# Refining a nanobody against a bacteriophage protein

The target is a bacteriophage protein from Enterobacterales, possibly a single domain of it. Its binding site comprises several β-strands and neighboring loops.

Target sequence: MEMIVRKKPAFTELYQTGVLTRIVAVKIADRDGWRLFGFWRDKDIGVYVEAARGGVREWSGLDYLANFCGSCGISRWEVHSKVEQKSPK

Starting nanobody: DVQLVESGGGVVQPGGSLRLSCVASGYTSSIYITGWYRQAPGKEREKVAHIWSDGDTGYADSAKGRFTISRDESKNTVYLQMNSLRPEDTAAYYCRALDLVNIEFYWGQGTLVTVSS

In silico complex, binder last:
Amino acid sequence: MEMIVRKKPAFTELYQTGVLTRIVAVKIADRDGWRLFGFWRDKDIGVYVEAARGGVREWSGLDYLANFCGSCGISRWEVHSKVEQKSPK
Amino acid sequence: DVQLVESGGGVVQPGGSLRLSCVASGYTSSIYITGWYRQAPGKEREKVAHIWSDGDTGYADSAKGRFTISRDESKNTVYLQMNSLRPEDTAAYYCRALDLVNIEFYWGQGTLVTVSS
């Protein structure tokens, strides 16, 4: 699987074309916050939402992430909140 | 770090079966998707199947109806049961794990499958 990042307009387009089969909010391991992941099954590509300044976009709370999803027309998404810490650091 | 070790490859005749295993060790709780990939000589690597940590699966068209991906959560192991093997299934088979939390992915070393009469 390849991993890519897409800013809001491009991520929204991918969703609206129906190619993203699962939309998952993933808890960040080492701090409070969330990332949003879309699975493009047919191309075997994982898509993270990209921040405006680059890098993977993070939300500090699920209510902010819900507002983002609503603005994209995403009505169904998953929350995966269980995280085990990385090796000691 | 996550380490993936494949096993179960070998030489079989057409119509035979093999079960591949991918054992994950180390920091595995962030692995959300595990997949099997294969690469025949001179060809591009292609996906065979994937499984999510919640058990959801998907298959490439070439694998549907013949191959089954499964997992044993208690053993940190993902399997690929390959039935009705054909010469065109001859390839190196690789396990890949995707850590969605840390945005990392890992490859195993591969296991060779040869299907010949």

Numbering is sequential along each chain, without antibody conventions. The target's strands present hydrophobic M3, V24, V26, F37, F39 and Y48, alongside charged R22, R35 and D44.

All structures and binding outcomes here come from prediction rather than experiment. Each trial modifies the template, the best design so far, and only favored substitutions carry forward. Residues belong to the binder unless identified as the target's.

## Trial 1: W52F

W52F, in CDR2, is disfavored by the calculation. The tryptophan lies against target R22, V24, F37 and F39, a patch that a smaller ring probably covers less well. The variant has no reliable pose in which to check this.

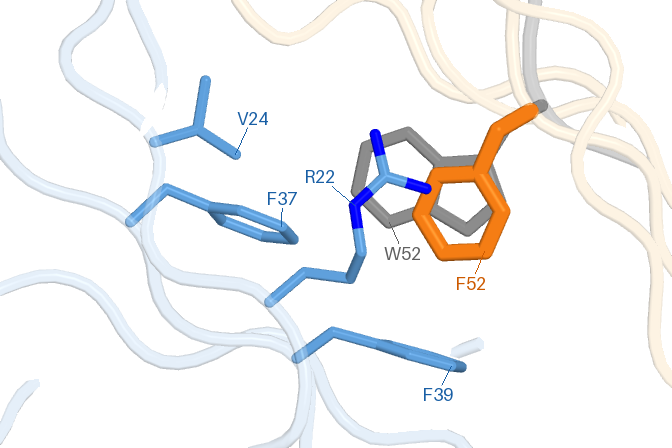
W52F with target R22, V24, F37 and F39, showing the old side chain in gray, the new one in orange and target residues in blue. Only one of the repeated predictions is pictured each time, with dashes for its possible hydrogen bonds; the text counts only contacts that most of the models share.

## Trial 2: S30P and I103A

The calculation strongly disfavors S30P in CDR1 combined with I103A in CDR3. S30 has no persistent contact, whereas I103 rests on target R35, Y48 and V56. Alanine may sacrifice that packing, or proline may distort CDR1, but the variant cannot be placed confidently.

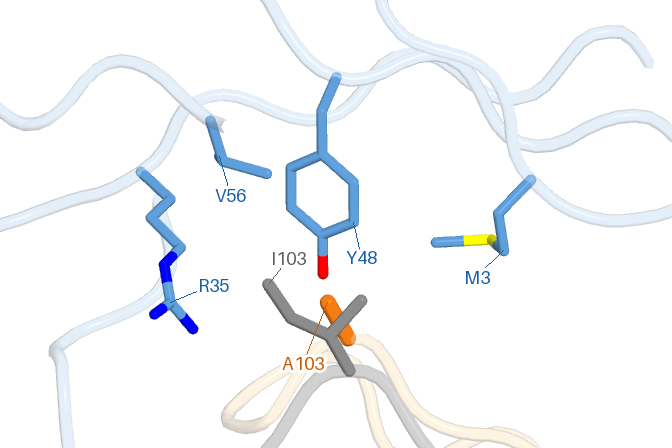
I103A with target M3, R35, Y48 and V56.

## Trial 3: D54K and F105Y

Together, D54K in CDR2 and F105Y in CDR3 are strongly disfavored. In the template, D54 forms a salt bridge with target R22, and F105 meets target M3. Lysine could repel the arginine, and tyrosine adds a hydroxyl to accommodate. No dependable pose emerges, and either change could be responsible.

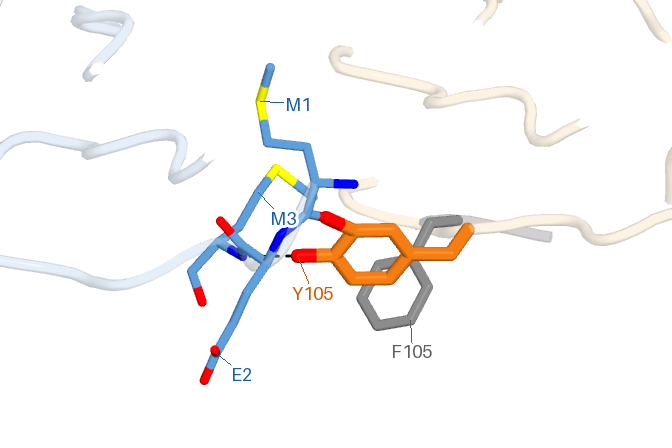
F105Y with target M1, E2 and M3.

## Trial 4: I33V

I33V, in CDR1, is heavily disfavored by the calculation. Isoleucine contacts target M1, F37 and F39, while the valine variant has no convincing pose. Only one methylene group is removed, which suggests that this hydrophobic contact requires a close fit.

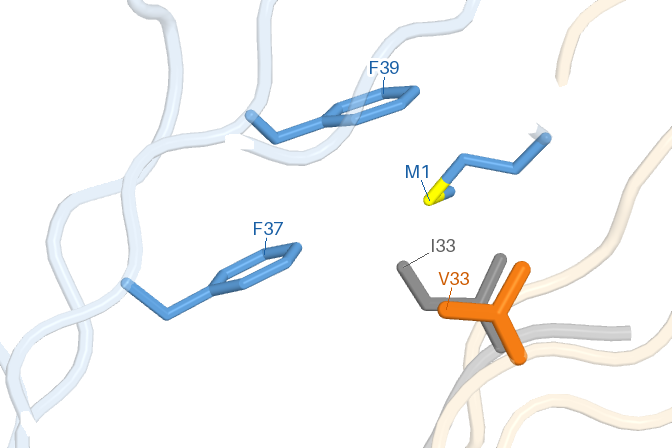
I33V with target M1, F37 and F39.

## Trial 5: E104K

The calculation favors E104K in CDR3, and it enters the template. Glutamate has no stable partner, and lysine only grazes target M3. Elsewhere, Y32 gains a hydrogen bond to the backbone of target H80, I103 reaches target M3, and F105 reaches target M1. The benefit of reversing the charge may therefore be indirect.

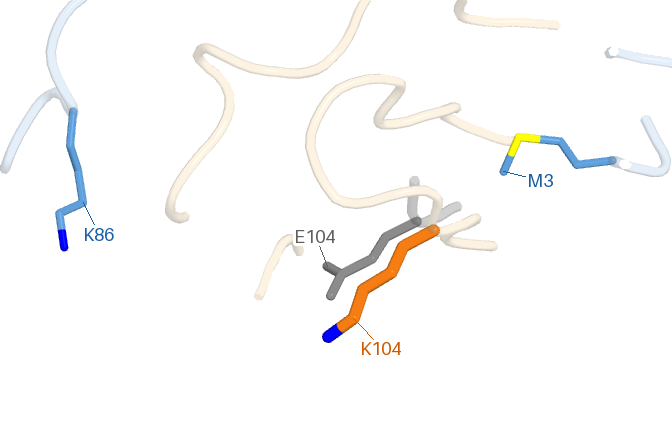
E104K with target M3 and K86.

## Trial 6: F105I

F105I is strongly favored and joins E104K in the template. Phenylalanine spans target M1, E2 and M3, while isoleucine keeps only the last. L100 also gains target M3, although Y37 and R96 lose hydrogen bonds to the target's M1 backbone and W52 leaves target F37. A compact, branched side chain may fit the target's N-terminus better than a ring, but contacts alone do not explain so large a gain.

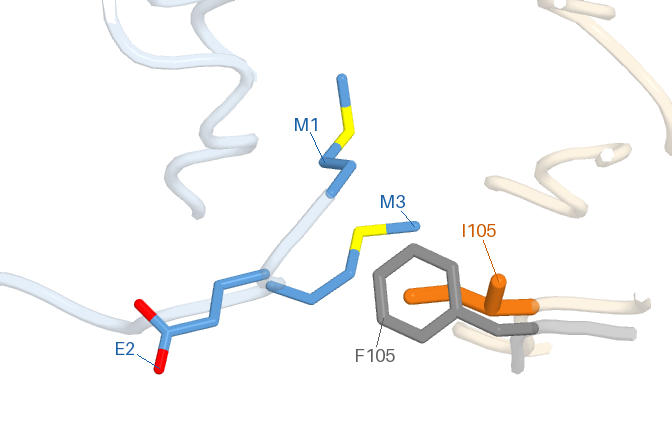
F105I with target M1, E2 and M3.

## Trial 7: Y27H

Y27H, in CDR1, is essentially neutral, so the template stands. Tyrosine only brushes target Q85, and histidine finds no lasting partner, consistent with a peripheral position. L100 loses target M3 without evident cost.

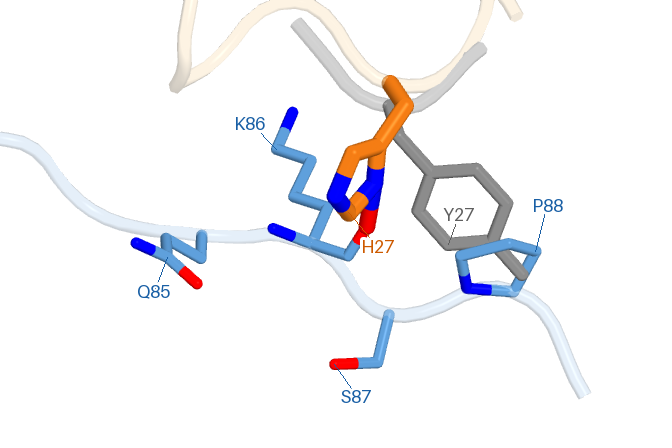
Y27H with target Q85, K86, S87 and P88.

## Trial 8: D54S

The calculation disfavors D54S. Serine removes a negative charge near target E78 but gives up the salt bridge to target R22, making only glancing contact with that arginine and target H80. Packing also redistributes: H50 and V101 lose target R41 and V26, respectively, while I103 and I105 gain target M3 and M1. The aspartate's attraction seems to outweigh its repulsion.

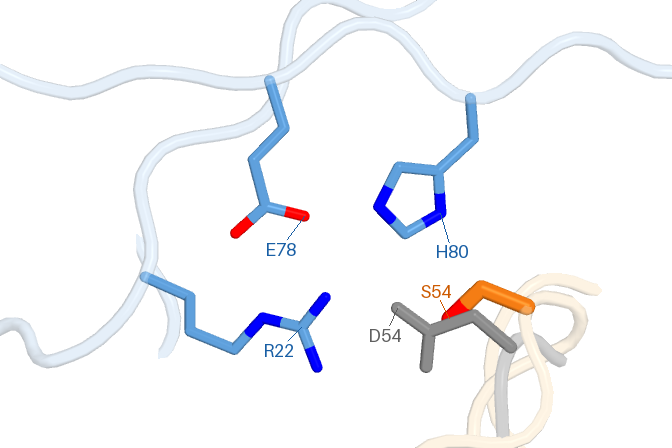
D54S with target R22, E78 and H80.

## Trial 9: R96T and I103G

The CDR3 pair R96T and I103G is strongly disfavored. Threonine loses the arginine's salt bridge to target D44 and scarcely reaches target M1. Glycine gives up the isoleucine's packing against target R35, Y48 and V56. The binder shifts, and new contacts from Y37 and L98 evidently fail to compensate. The two substitutions' contributions cannot be separated.

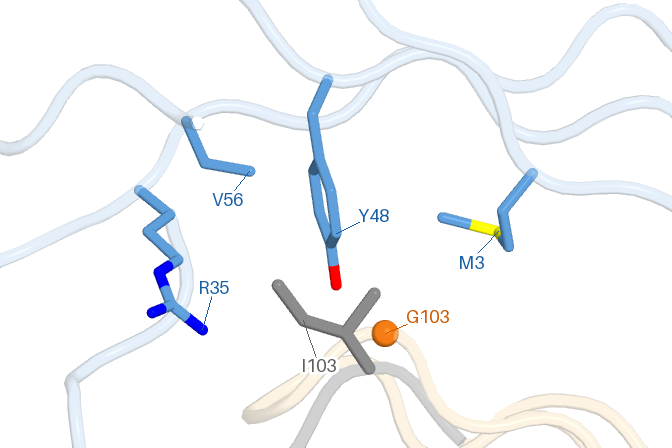
I103G with target M3, R35, Y48 and V56.

## Trial 10: I31L

I31L, in CDR1, is disfavored by the calculation. Neither side chain consistently touches the target, so contacts offer no explanation. The altered branching might affect the loop's shape.

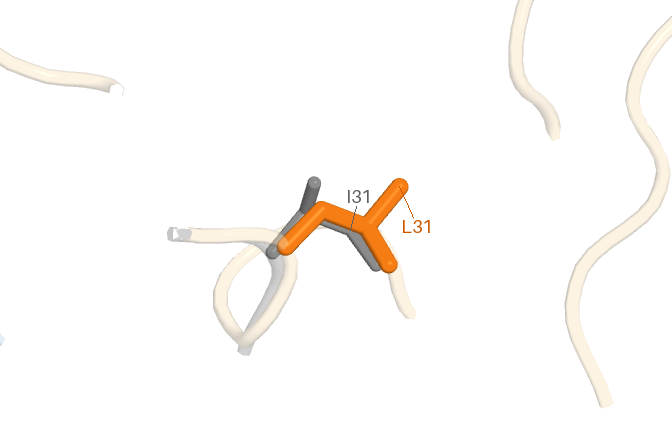
I31L, with no target residue close enough to be drawn.

## Trial 11: S29G and I105Y

Combining S29G in CDR1 with I105Y is disfavored. Glycine loses the serine's contact with target Q85. Tyrosine lies along target M1, E2 and M3 and hydrogen-bonds to their backbone, while I103 replaces L100 against target M3. Added hydrogen bonds thus do not guarantee improvement: the bulky ring, a more flexible CDR1, or both may offset them.

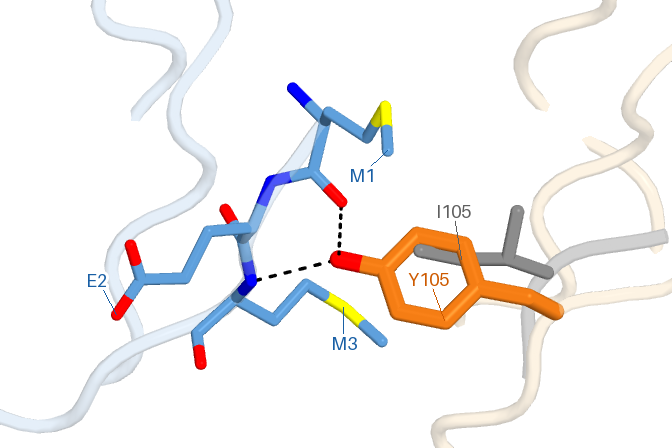
I105Y with target M1, E2 and M3.

## Trial 12: W52F

On the current template, W52F is strongly disfavored. Phenylalanine retains target R22 and F39 but loses target V24. The binder moves, bringing Y32 to target R22, F37 and E78, while Y37, H50 and L100 each lose a packing contact. Together with trial 1, this suggests that the broad indole ring helps seat the binder.

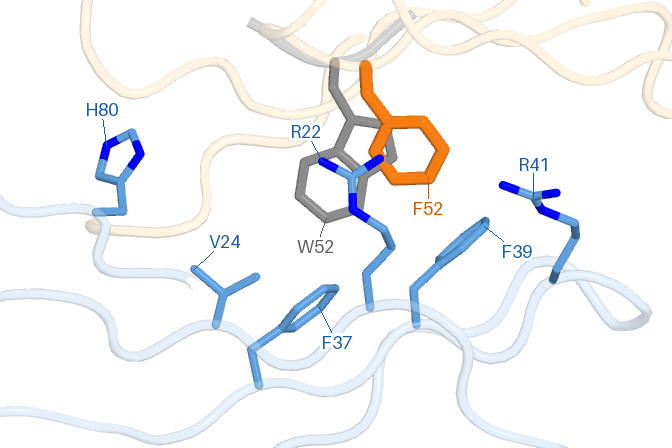
W52F with target R22, V24, F37, F39, R41 and H80.

## Trial 13: D56G

The calculation is largely indifferent to D56G in CDR2, and it is not retained. Glycine gives up a salt bridge to target R22. K47 also loses its bridge to target D44, I103 leaves target V56, and W52 regains target F37. D54 may be a sufficient partner for the target's arginine.

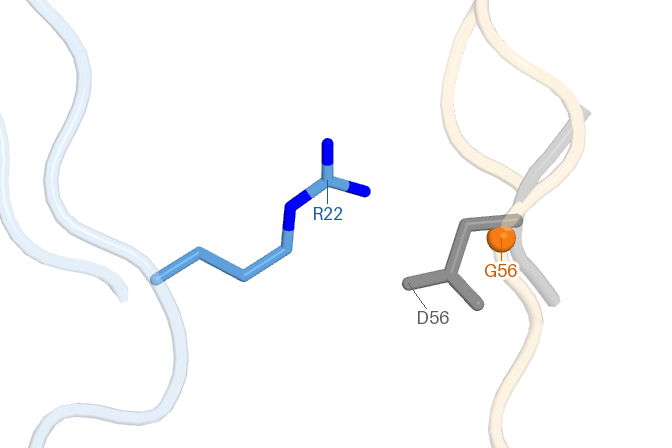
D56G with target R22.

## Trial 14: D56L

D56L is neither favored nor disfavored, leaving the template unchanged. Leucine replaces the salt bridge with packing against target R22, and again W52 gains target F37 while I103 loses target V56. Position 56 appears tolerant, accepting acidic, minimal and hydrophobic residues alike.

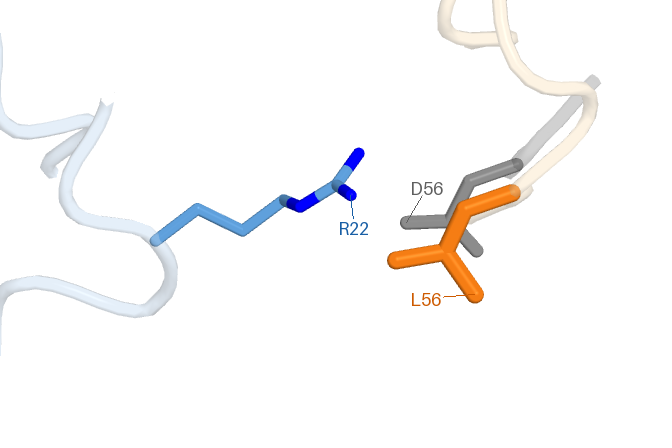
D56L with target R22.

## Trial 15: G26E and L98M

G26E in CDR1 with L98M in CDR3 is favored by the calculation, and both enter the template. Position 26 stays marginal, skimming target K86 instead of target Q85 and P88. Methionine keeps target M3 and exchanges target M1 for F37, whose ring may suit a flexible thioether. R96 gains a hydrogen bond to the backbone of target D44, though it, L100 and V101 each shed a packing contact. Neither substitution can be credited alone.

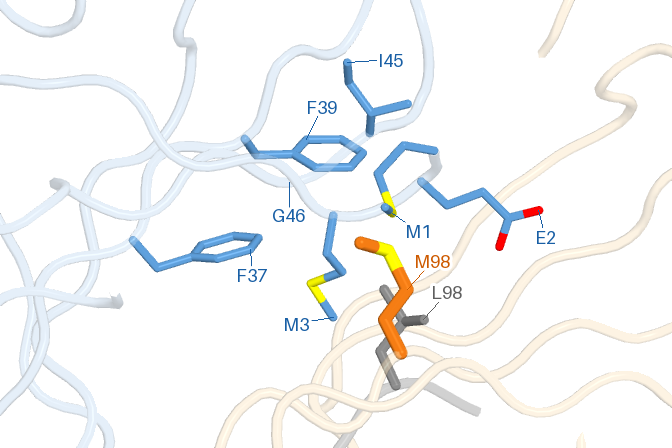
L98M with nearby target residues, including M1, M3 and F37.

## Trial 16: M98S

M98S makes little difference to the calculation, so methionine stays. Serine contacts target M1 instead of target M3 and F37. The R96 backbone hydrogen bond disappears and I33 loses target F37, but R96, L100 and V101 recover their earlier packing. These exchanges may balance, suggesting that a large side chain is not essential here.

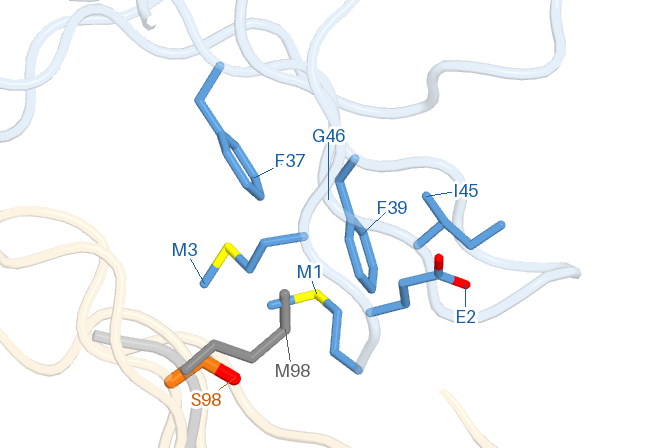
M98S with nearby target residues, including M1, M3 and F37.

## What the target wants from a binder

The best design carries G26E, L98M, E104K and F105I. The calculation strongly favors it over the start and predicts its interface with confidence.

Final sequence: DVQLVESGGGVVQPGGSLRLSCVASEYTSSIYITGWYRQAPGKEREKVAHIWSDGDTGYADSAKGRFTISRDESKNTVYLQMNSLRPEDTAAYYCRAMDLVNIKIYWGQGTLVTVSS

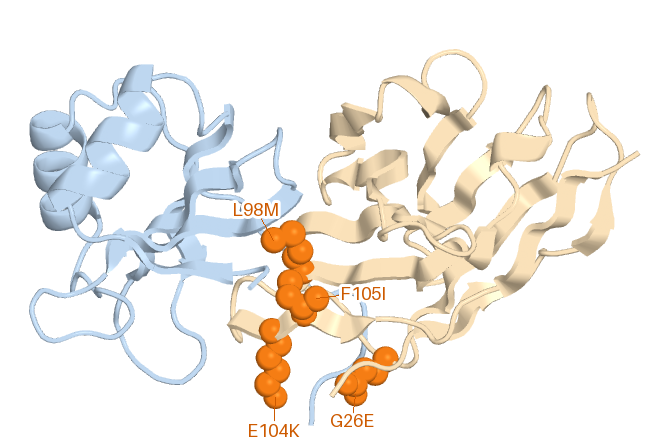
The final complex, with the target in pale blue, the binder in pale orange and the substituted side chains as orange spheres.

The predictions favor close hydrophobic coverage of target V24, F37 and F39, supplied by tryptophan at binder position 52 and isoleucine at 33. They prefer aspartate at 54, facing target R22, lysine over glutamate at 104, and isoleucine over phenylalanine at 105, beside target M3. Paired trials give more tentative support to keeping R96 opposite target D44 and I103 against target R35 and Y48.

Positions 27, 56 and 98 tolerate the replacements tried. The predictions argue against shrinking W52 or I33, removing the negative charge at 54, and assuming that a residue without target contacts, such as I31, is free to change.